Client: My target is the UPF0342 protein LSL_0473 from Ligilactobacillus salivarius: MINVYDTANQLEKDLRESQEYKDLQAVVAKVKADDATFAVYKKLREAQKTLQEQQMQGTLDEKVMKSLQEISQEASQYPLMMELMEKERAISVLIDDLNKIIFKPLSEVYDIEG

The starting design is an 84-residue minibinder: SIKEKIESLIEILESGIYFTSEANEILVEILEEIEEKNVFEDEDIKESVSFEKNLFKKMGRIGYTTLRLALIGLDYLLFQIKNQ

The predicted pose of the binder on its target:
């Protein structure tokens, strides 16, 4: 009997052993261990959330926007933040490729041009 | 619209779907619309928009931290022009 969930569980195990996953895991650990970088990482996450909330409320002003841009510029000065972005991109390539494989049969059902 | 495309990027970021080429494509579309509308008169800003557009086209895919930075930068540019 074919059981796609057993296959999906095996894919999870293989993903955890991939170089892309290990690299991401390692750089995240380095960021958490470096107090200065971790502070900037948290500022960046909070800045994006603040932006989203103020857009929904219509309360954005120039001073808030400028402070958020300064946080972005600060983040780019930290080598570990740049490494984090590189490793995040690498695993996003892997995940996107996996998604295309998984969805290929379904997209073929609806392929009206071919 | 540019606003609707930014909302789509926020939804992607919040969905927990961590990595997609879709976010990169939407970013490029936003930057292309900014260029087409000629909404900046500052030549340095025009060059920066063109540079970022070509960079994201080359990258093809982006992750969480890159998307957060891009969202902040886009909204800063748009807010300065139209208070959006």
């Amino acid at each position: 009997m074919i059981n796609v969930y057993d296959t999906a569980n095996q894919l999870e195990k293989d993903l955890r052993e991939s170089q892309e996953y290990k690299d991401l895991q390692a750089v995240v650990a380095k960021v958490k261990a470096d107090d200065a970088t971790f502070a900037v990482y948290k500022k960046l996450r909070e800045a994006q959330k603040t932006l989203q909330e103020q857009q929904m409320q219509g309360t954005l002003d120039e001073k808030v926007m400028k402070s958020l841009q300064e946080i972005s510029q600060e983040a780019s000065q930290y080598p570990l933040m740049m490494e984090l972005m590189e490793k995040e991109r690498a695993i996003s390539v892997l995940i996107d490729d996996l998604n295309k494989i998984i969805f290929k049969p379904l997209s073929e059902v609806y392929d009206i041009e071919g | 619209s540019i606003k609707e495309k930014i909302e789509s990027l926020i939804e992607i970021l919040e969905s927990g779907i961590y990595f997609t080429s879709e976010a990169n494509e939407i970013l490029v579309e936003i930057l292309e619309e900014i260029e087409e509308k000629n909404v900046f008169e500052d030549e340095d800003i025009k060059e920066s928009v063109s540079f970022e557009k070509n960079l994201f086209k080359k990258m093809g895919r982006i992750g969480y931290t890159t998307l957060r930075l891009a969202l902040i930068g886009l909204d800063y540019l748009l807010f300065q022009i139209k208070n959006q």

How does it sit on the target?

Consultant: Every structure and outcome here is a computed prediction, with no experimental confirmation. The binder lays its fourth helix against a largely helical surface. Binder T65, T66 and L69 gather around target M85, while binder R68, I72, D75, Y76 and F79 reach target Q48, L68, L51 and M65. Binder R61, in the preceding loop, forms salt bridges with target D96 and D97, and the binder's first helix touches target Q48 and Q52.

Client: Taking the best design so far as the parent each time, what does the binder mutation D75Y do?

Consultant: D75 rests on target L51 and hydrogen-bonds to target Q55. With tyrosine, predicted affinity increases greatly, and this becomes the parent. The ring lies against target L51, Q55 and M65, though the benefit may come from removing a charge beside nonpolar side chains.

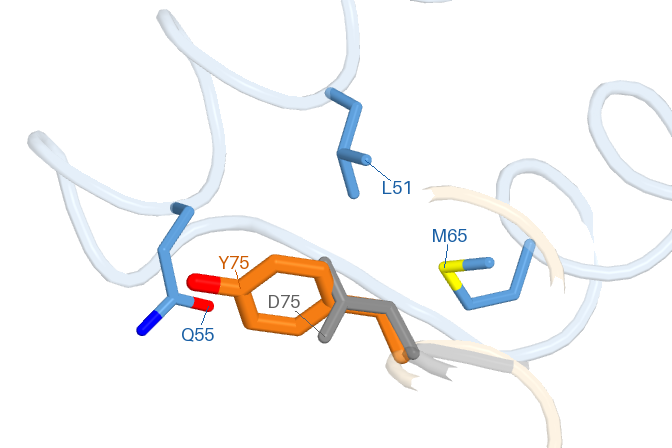
D75Y beside target L51, Q55 and M65, with the old side chain gray, the new one orange and target residues blue. Throughout, dashed lines are the polar contacts of just the one model drawn; some don't hold up in repeat predictions, and the text doesn't count them.

Client: What about L55Y, in the third helix?

Consultant: L55 sits against target M82. The mutation is predicted to weaken binding severely, and the binder has no reliable placement. The larger ring probably fits poorly where leucine meets methionine.

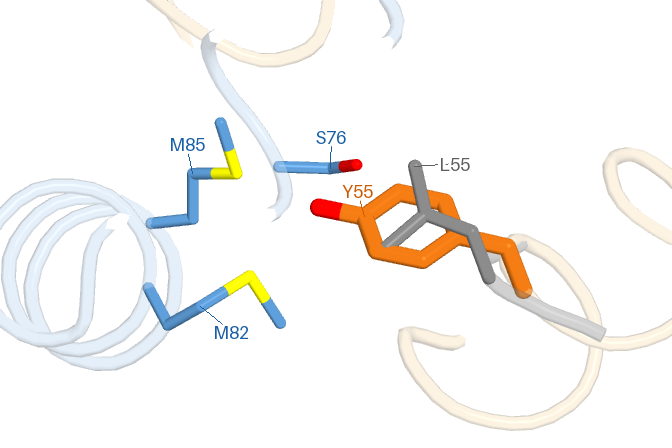
L55Y with target S76, M82 and M85.

Client: How does R61V+L69Y+I72F+F79H fare?

Consultant: In the parent, R61 touches target V93; L69, target L44, S72 and M85; I72, target L68 and S72; and F79, target D61, E62 and M65. The modelled interface deteriorates sharply, leaving the pose uncertain. Two new rings may crowd the interface, but no single mutation can be blamed.

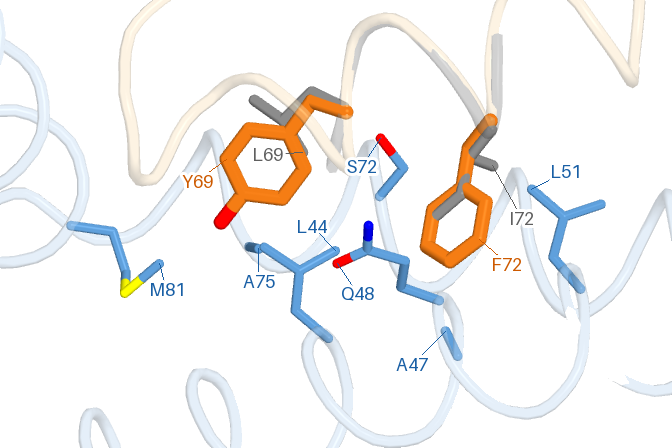
I72F and L69Y overlaid on the parent's pose, near target L44, A47, L51 and S72.

Client: And F79K alone?

Consultant: F79 covers target D61, E62 and M65. Predicted affinity decreases, so phenylalanine stays. Lysine only grazes target L60 and pairs with neither nearby acid, although binder R61 gains a salt bridge to target D97. This patch seems to prefer a broad packing surface to a complementary charge.

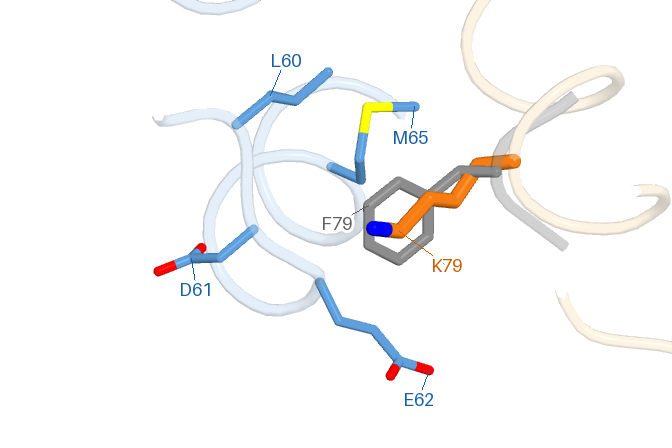
F79K with target L60, D61, E62 and M65.

Client: What happens with R68P+L71E+Y76N+F79N?

Consultant: R68 lies along target L44 and R45 and hydrogen-bonds to target Q48, L71 brushes target Q48 and L51, and both aromatics contact target M65. Predicted affinity decreases steeply, and no dependable pose emerges. Proline may disrupt the helix while the polar replacements remove packing, but this trial cannot separate those effects.

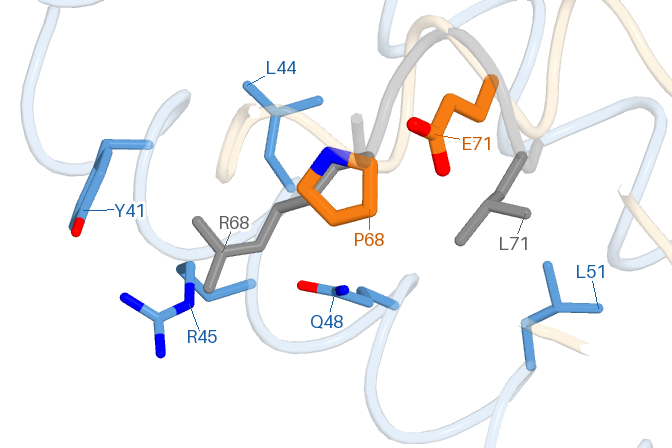
R68P and L71E with target Y41, L44, R45, Q48 and L51.

Client: What does Y64P do?

Consultant: Y64, near the start of the fourth helix, hardly reaches target E88. The modelled interface improves, and Y64P joins D75Y in the parent. Proline settles against target E88. A helix's first turn generally tolerates proline, and shedding a bulky, little-used ring may be what helps.

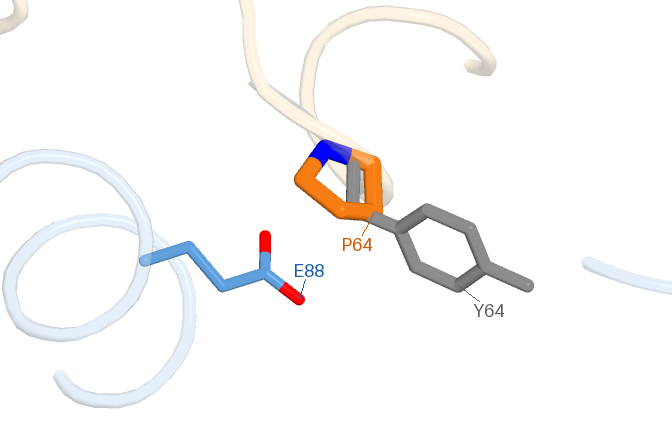
Y64P beside target E88.

Client: What about returning to position 75 with Y75N?

Consultant: Y75 contacts target L51, Q55 and M65. Predicted affinity is about the same, and the parent keeps tyrosine. Asparagine touches target L51 and hydrogen-bonds to target Q55, as aspartate does in the starting design. Since both neutral residues serve, losing the negative charge probably matters more than gaining a ring.

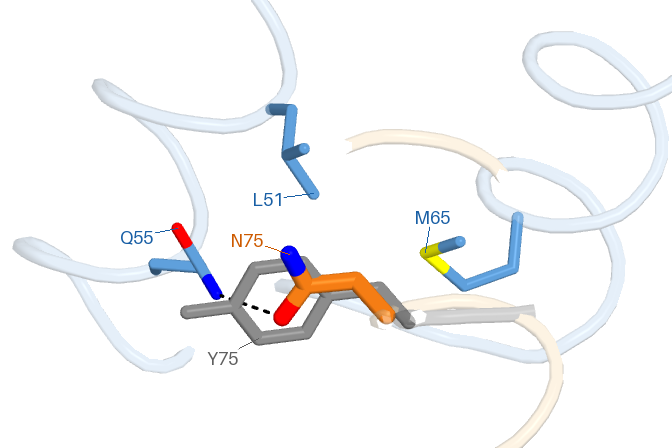
Y75N with target L51, Q55 and M65.

Client: And the charge reversal R61D?

Consultant: R61 now lies against target R89, S92 and V93 and forms a salt bridge with target D96. The reversal is predicted to weaken binding, so arginine stays. Aspartate still touches target R89 but sits near the like-charged target D96. That repulsion and the lost packing plausibly outweigh new hydrogen bonds from binder T20 and M59.

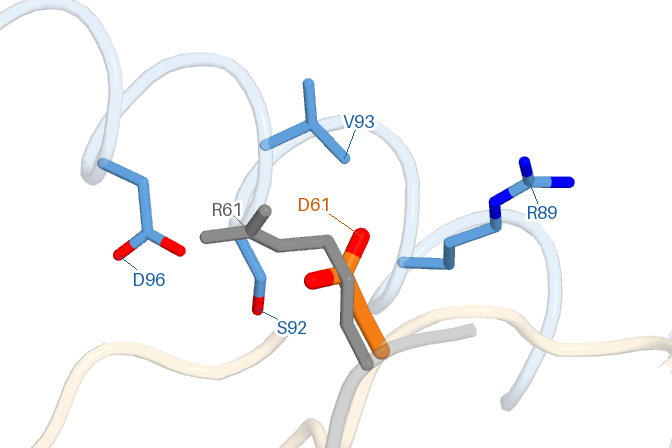
R61D with target R89, S92, V93 and D96.

Client: How does L55T compare with the parent?

Consultant: This again replaces the leucine on target M82. The modelled interface deteriorates greatly. Threonine makes no lasting contact, and binder M59 meets target M82 instead. Taken with the tyrosine result, this suggests the site needs a medium-sized hydrophobic side chain.

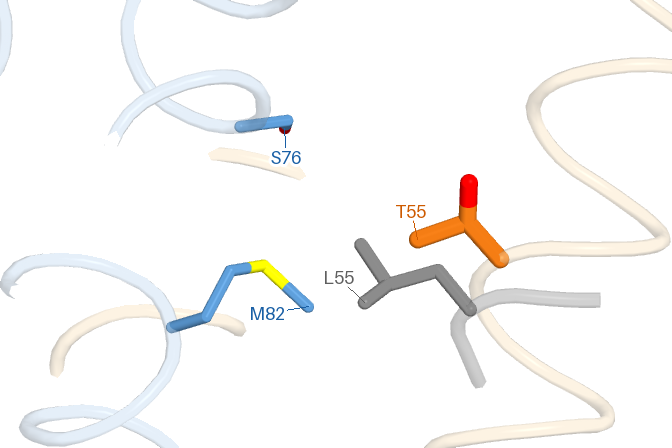
L55T with target S76 and M82.

Client: What about L69E?

Consultant: L69 nestles among target L44, S72 and M85. There is a large decrease in predicted affinity. Glutamate still reaches target L44 and M85, but binder S48, F51 and L55 lose their contacts with target Q73, S76 and M82. Burying a charge between nonpolar residues is probably costly and may displace the neighbouring third helix.

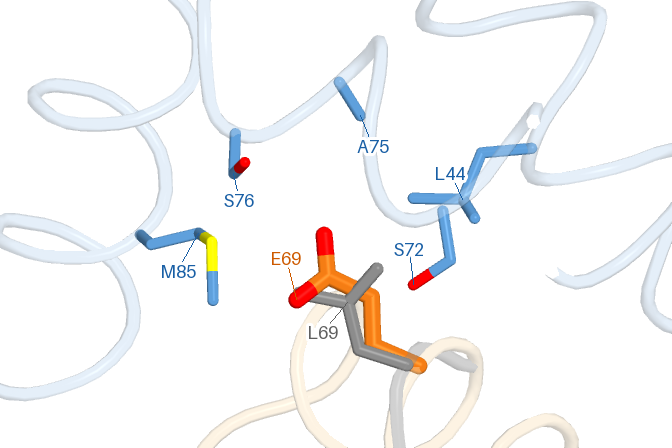
L69E with target L44, S72, A75, S76 and M85.

Client: What comes of F51A+R61E+T65R+N83F?

Consultant: F51 touches target S76, R61 pairs with target D96, T65 rests on target M85 and hydrogen-bonds to target E88, and N83 has no consistent partner. The set is predicted to weaken binding drastically, with no trustworthy placement. Several contacts are at stake together, so this trial alone cannot identify the cause.

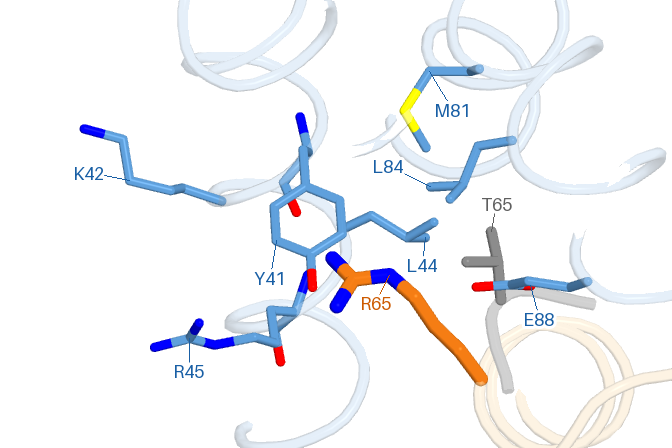
T65R from the combined variant overlaid on the parent's pose, near target Y41, L44, L84 and E88.

Client: And I72G?

Consultant: I72 fits against target A47, L68 and S72. Predicted affinity decreases sharply, and the binder finds no convincing pose. Glycine likely leaves a hole in the middle of the interface and makes the helix less stable.

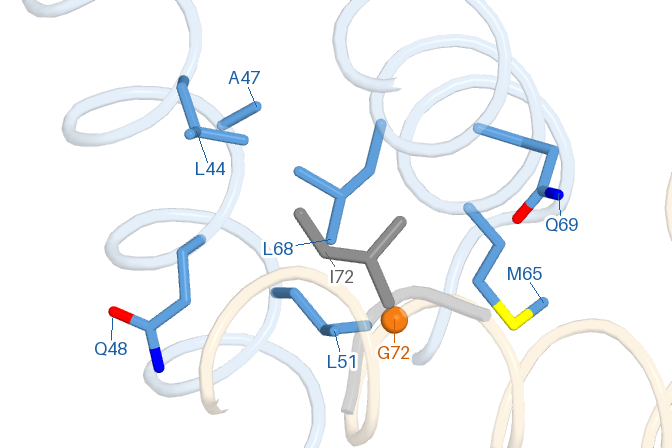
I72G with target L44, A47, L51 and L68.

Client: How about F51Y+L69Y+L71A+N83L?

Consultant: F51 meets target S76 and L69 meets target L44, S72 and M85, while L71 makes only glancing contact and N83 nothing steady. The modelled interface deteriorates badly. Y69 keeps leucine's partners and adds hydrogen bonds to the backbone of target A75 and S76. Y51 and L83 have no stable contacts, and A71 skims target L51. The binder's first helix gains contacts as its S48, L55 and M59 lose some. The larger Y69 may tilt the binder, though its effect is not isolated.

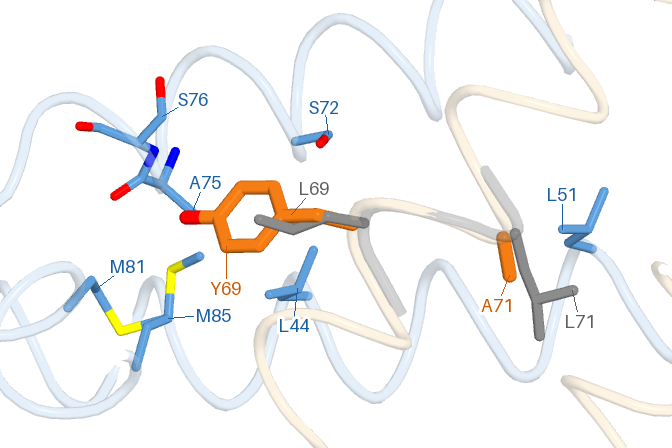
L69Y and L71A with target L44, L51, S72, A75, S76 and M85.

Client: What does P64R change?

Consultant: P64 lies against target E88. Predicted affinity is essentially unchanged, so proline stays. Arginine hydrogen-bonds to target Y41 instead. That such different residues do equally well suggests the earlier gain owes more to removing tyrosine than to anything unique to proline.

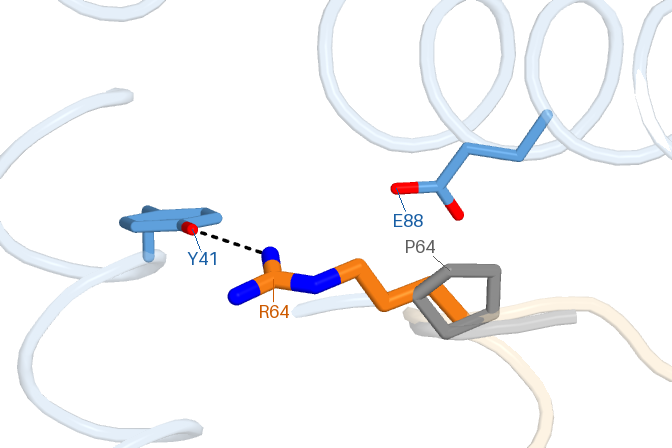
P64R with target Y41 and E88.

Client: And T65R by itself?

Consultant: T65 contacts target M85 and holds target E88 through backbone and side-chain hydrogen bonds. Arginine is predicted to weaken binding greatly, and the pose becomes unreliable. Despite the acid nearby, it is probably too long for this snug site. This mutation could be enough to explain the earlier combined trial containing it.

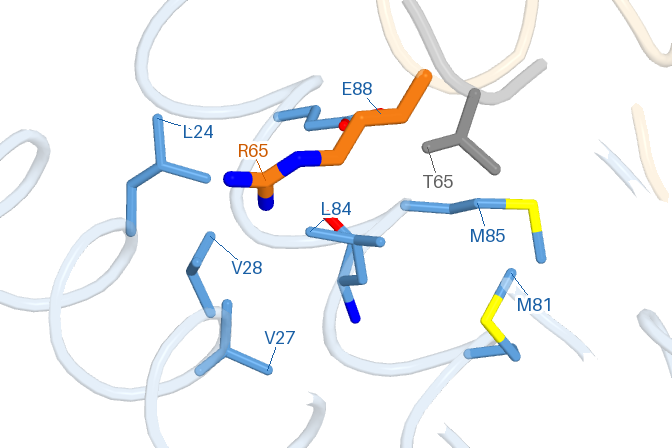
T65R overlaid on the parent's pose, near target M81, L84, M85 and E88.

Client: What happens with S21K+I62L+P64A+G73L?

Consultant: S21 and I62 have no steady partners, P64 touches target E88, and G73 brushes target Q69. Predicted affinity increases, and all four are carried forward. L62 makes a backbone hydrogen bond to target S92, while K21, A64 and L73 only graze target D96, E88 and Q69, respectively. Binder F19 gains contact with target N99, although binder E22 comes close to the like-charged target D96. The new hydrogen bond may help, as may replacing a helical glycine, but no mutation earns individual credit.

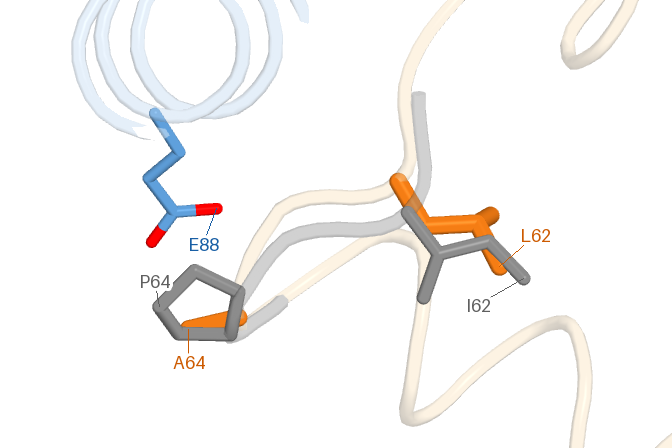
P64A and I62L with target E88.

Client: Which design is best overall?

Consultant: The one carrying S21K+I62L+Y64A+G73L+D75Y relative to the start. Its interface is confidently modelled and its predicted affinity is far higher than the starting design's. Its sequence is: SIKEKIESLIEILESGIYFTKEANEILVEILEEIEEKNVFEDEDIKESVSFEKNLFKKMGRLGATTLRLALILLYYLLFQIKNQ

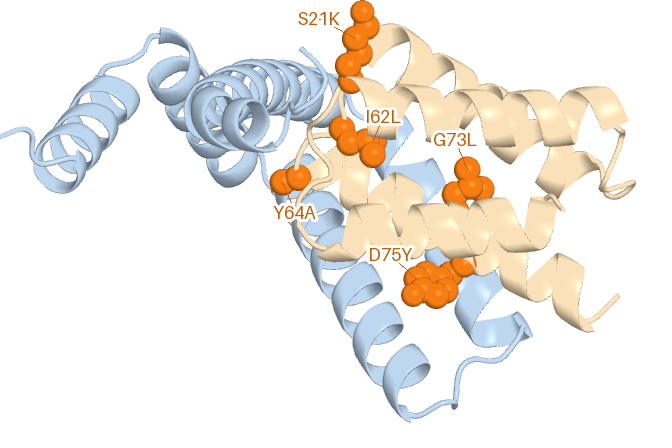
The final complex, with the target pale blue, the binder pale orange and side chains that differ from the start as orange spheres.

Client: So what does this target want from a binder?

Consultant: The predictions favor a helix presenting closely fitted, mostly hydrophobic side chains. On the binder, that means a small hydrogen-bonding T65 against target M85 and E88, aliphatic L69 and I72 against target L44 and L68, and aromatic F79 over target M65. Binder position 75 does best uncharged, as tyrosine or asparagine. Alongside that helix, binder L55 suits target M82, and a positive R61 suits target D96. Binder R68 and Y76 also line the interface, though neither is varied alone, and position 64 accepts quite different residues.

The predictions disfavor negative charge at binder positions 61, 69 and 75, arginine at 65, glycine at 72, lysine at 79, and either a bulky ring or a short polar side chain at 55.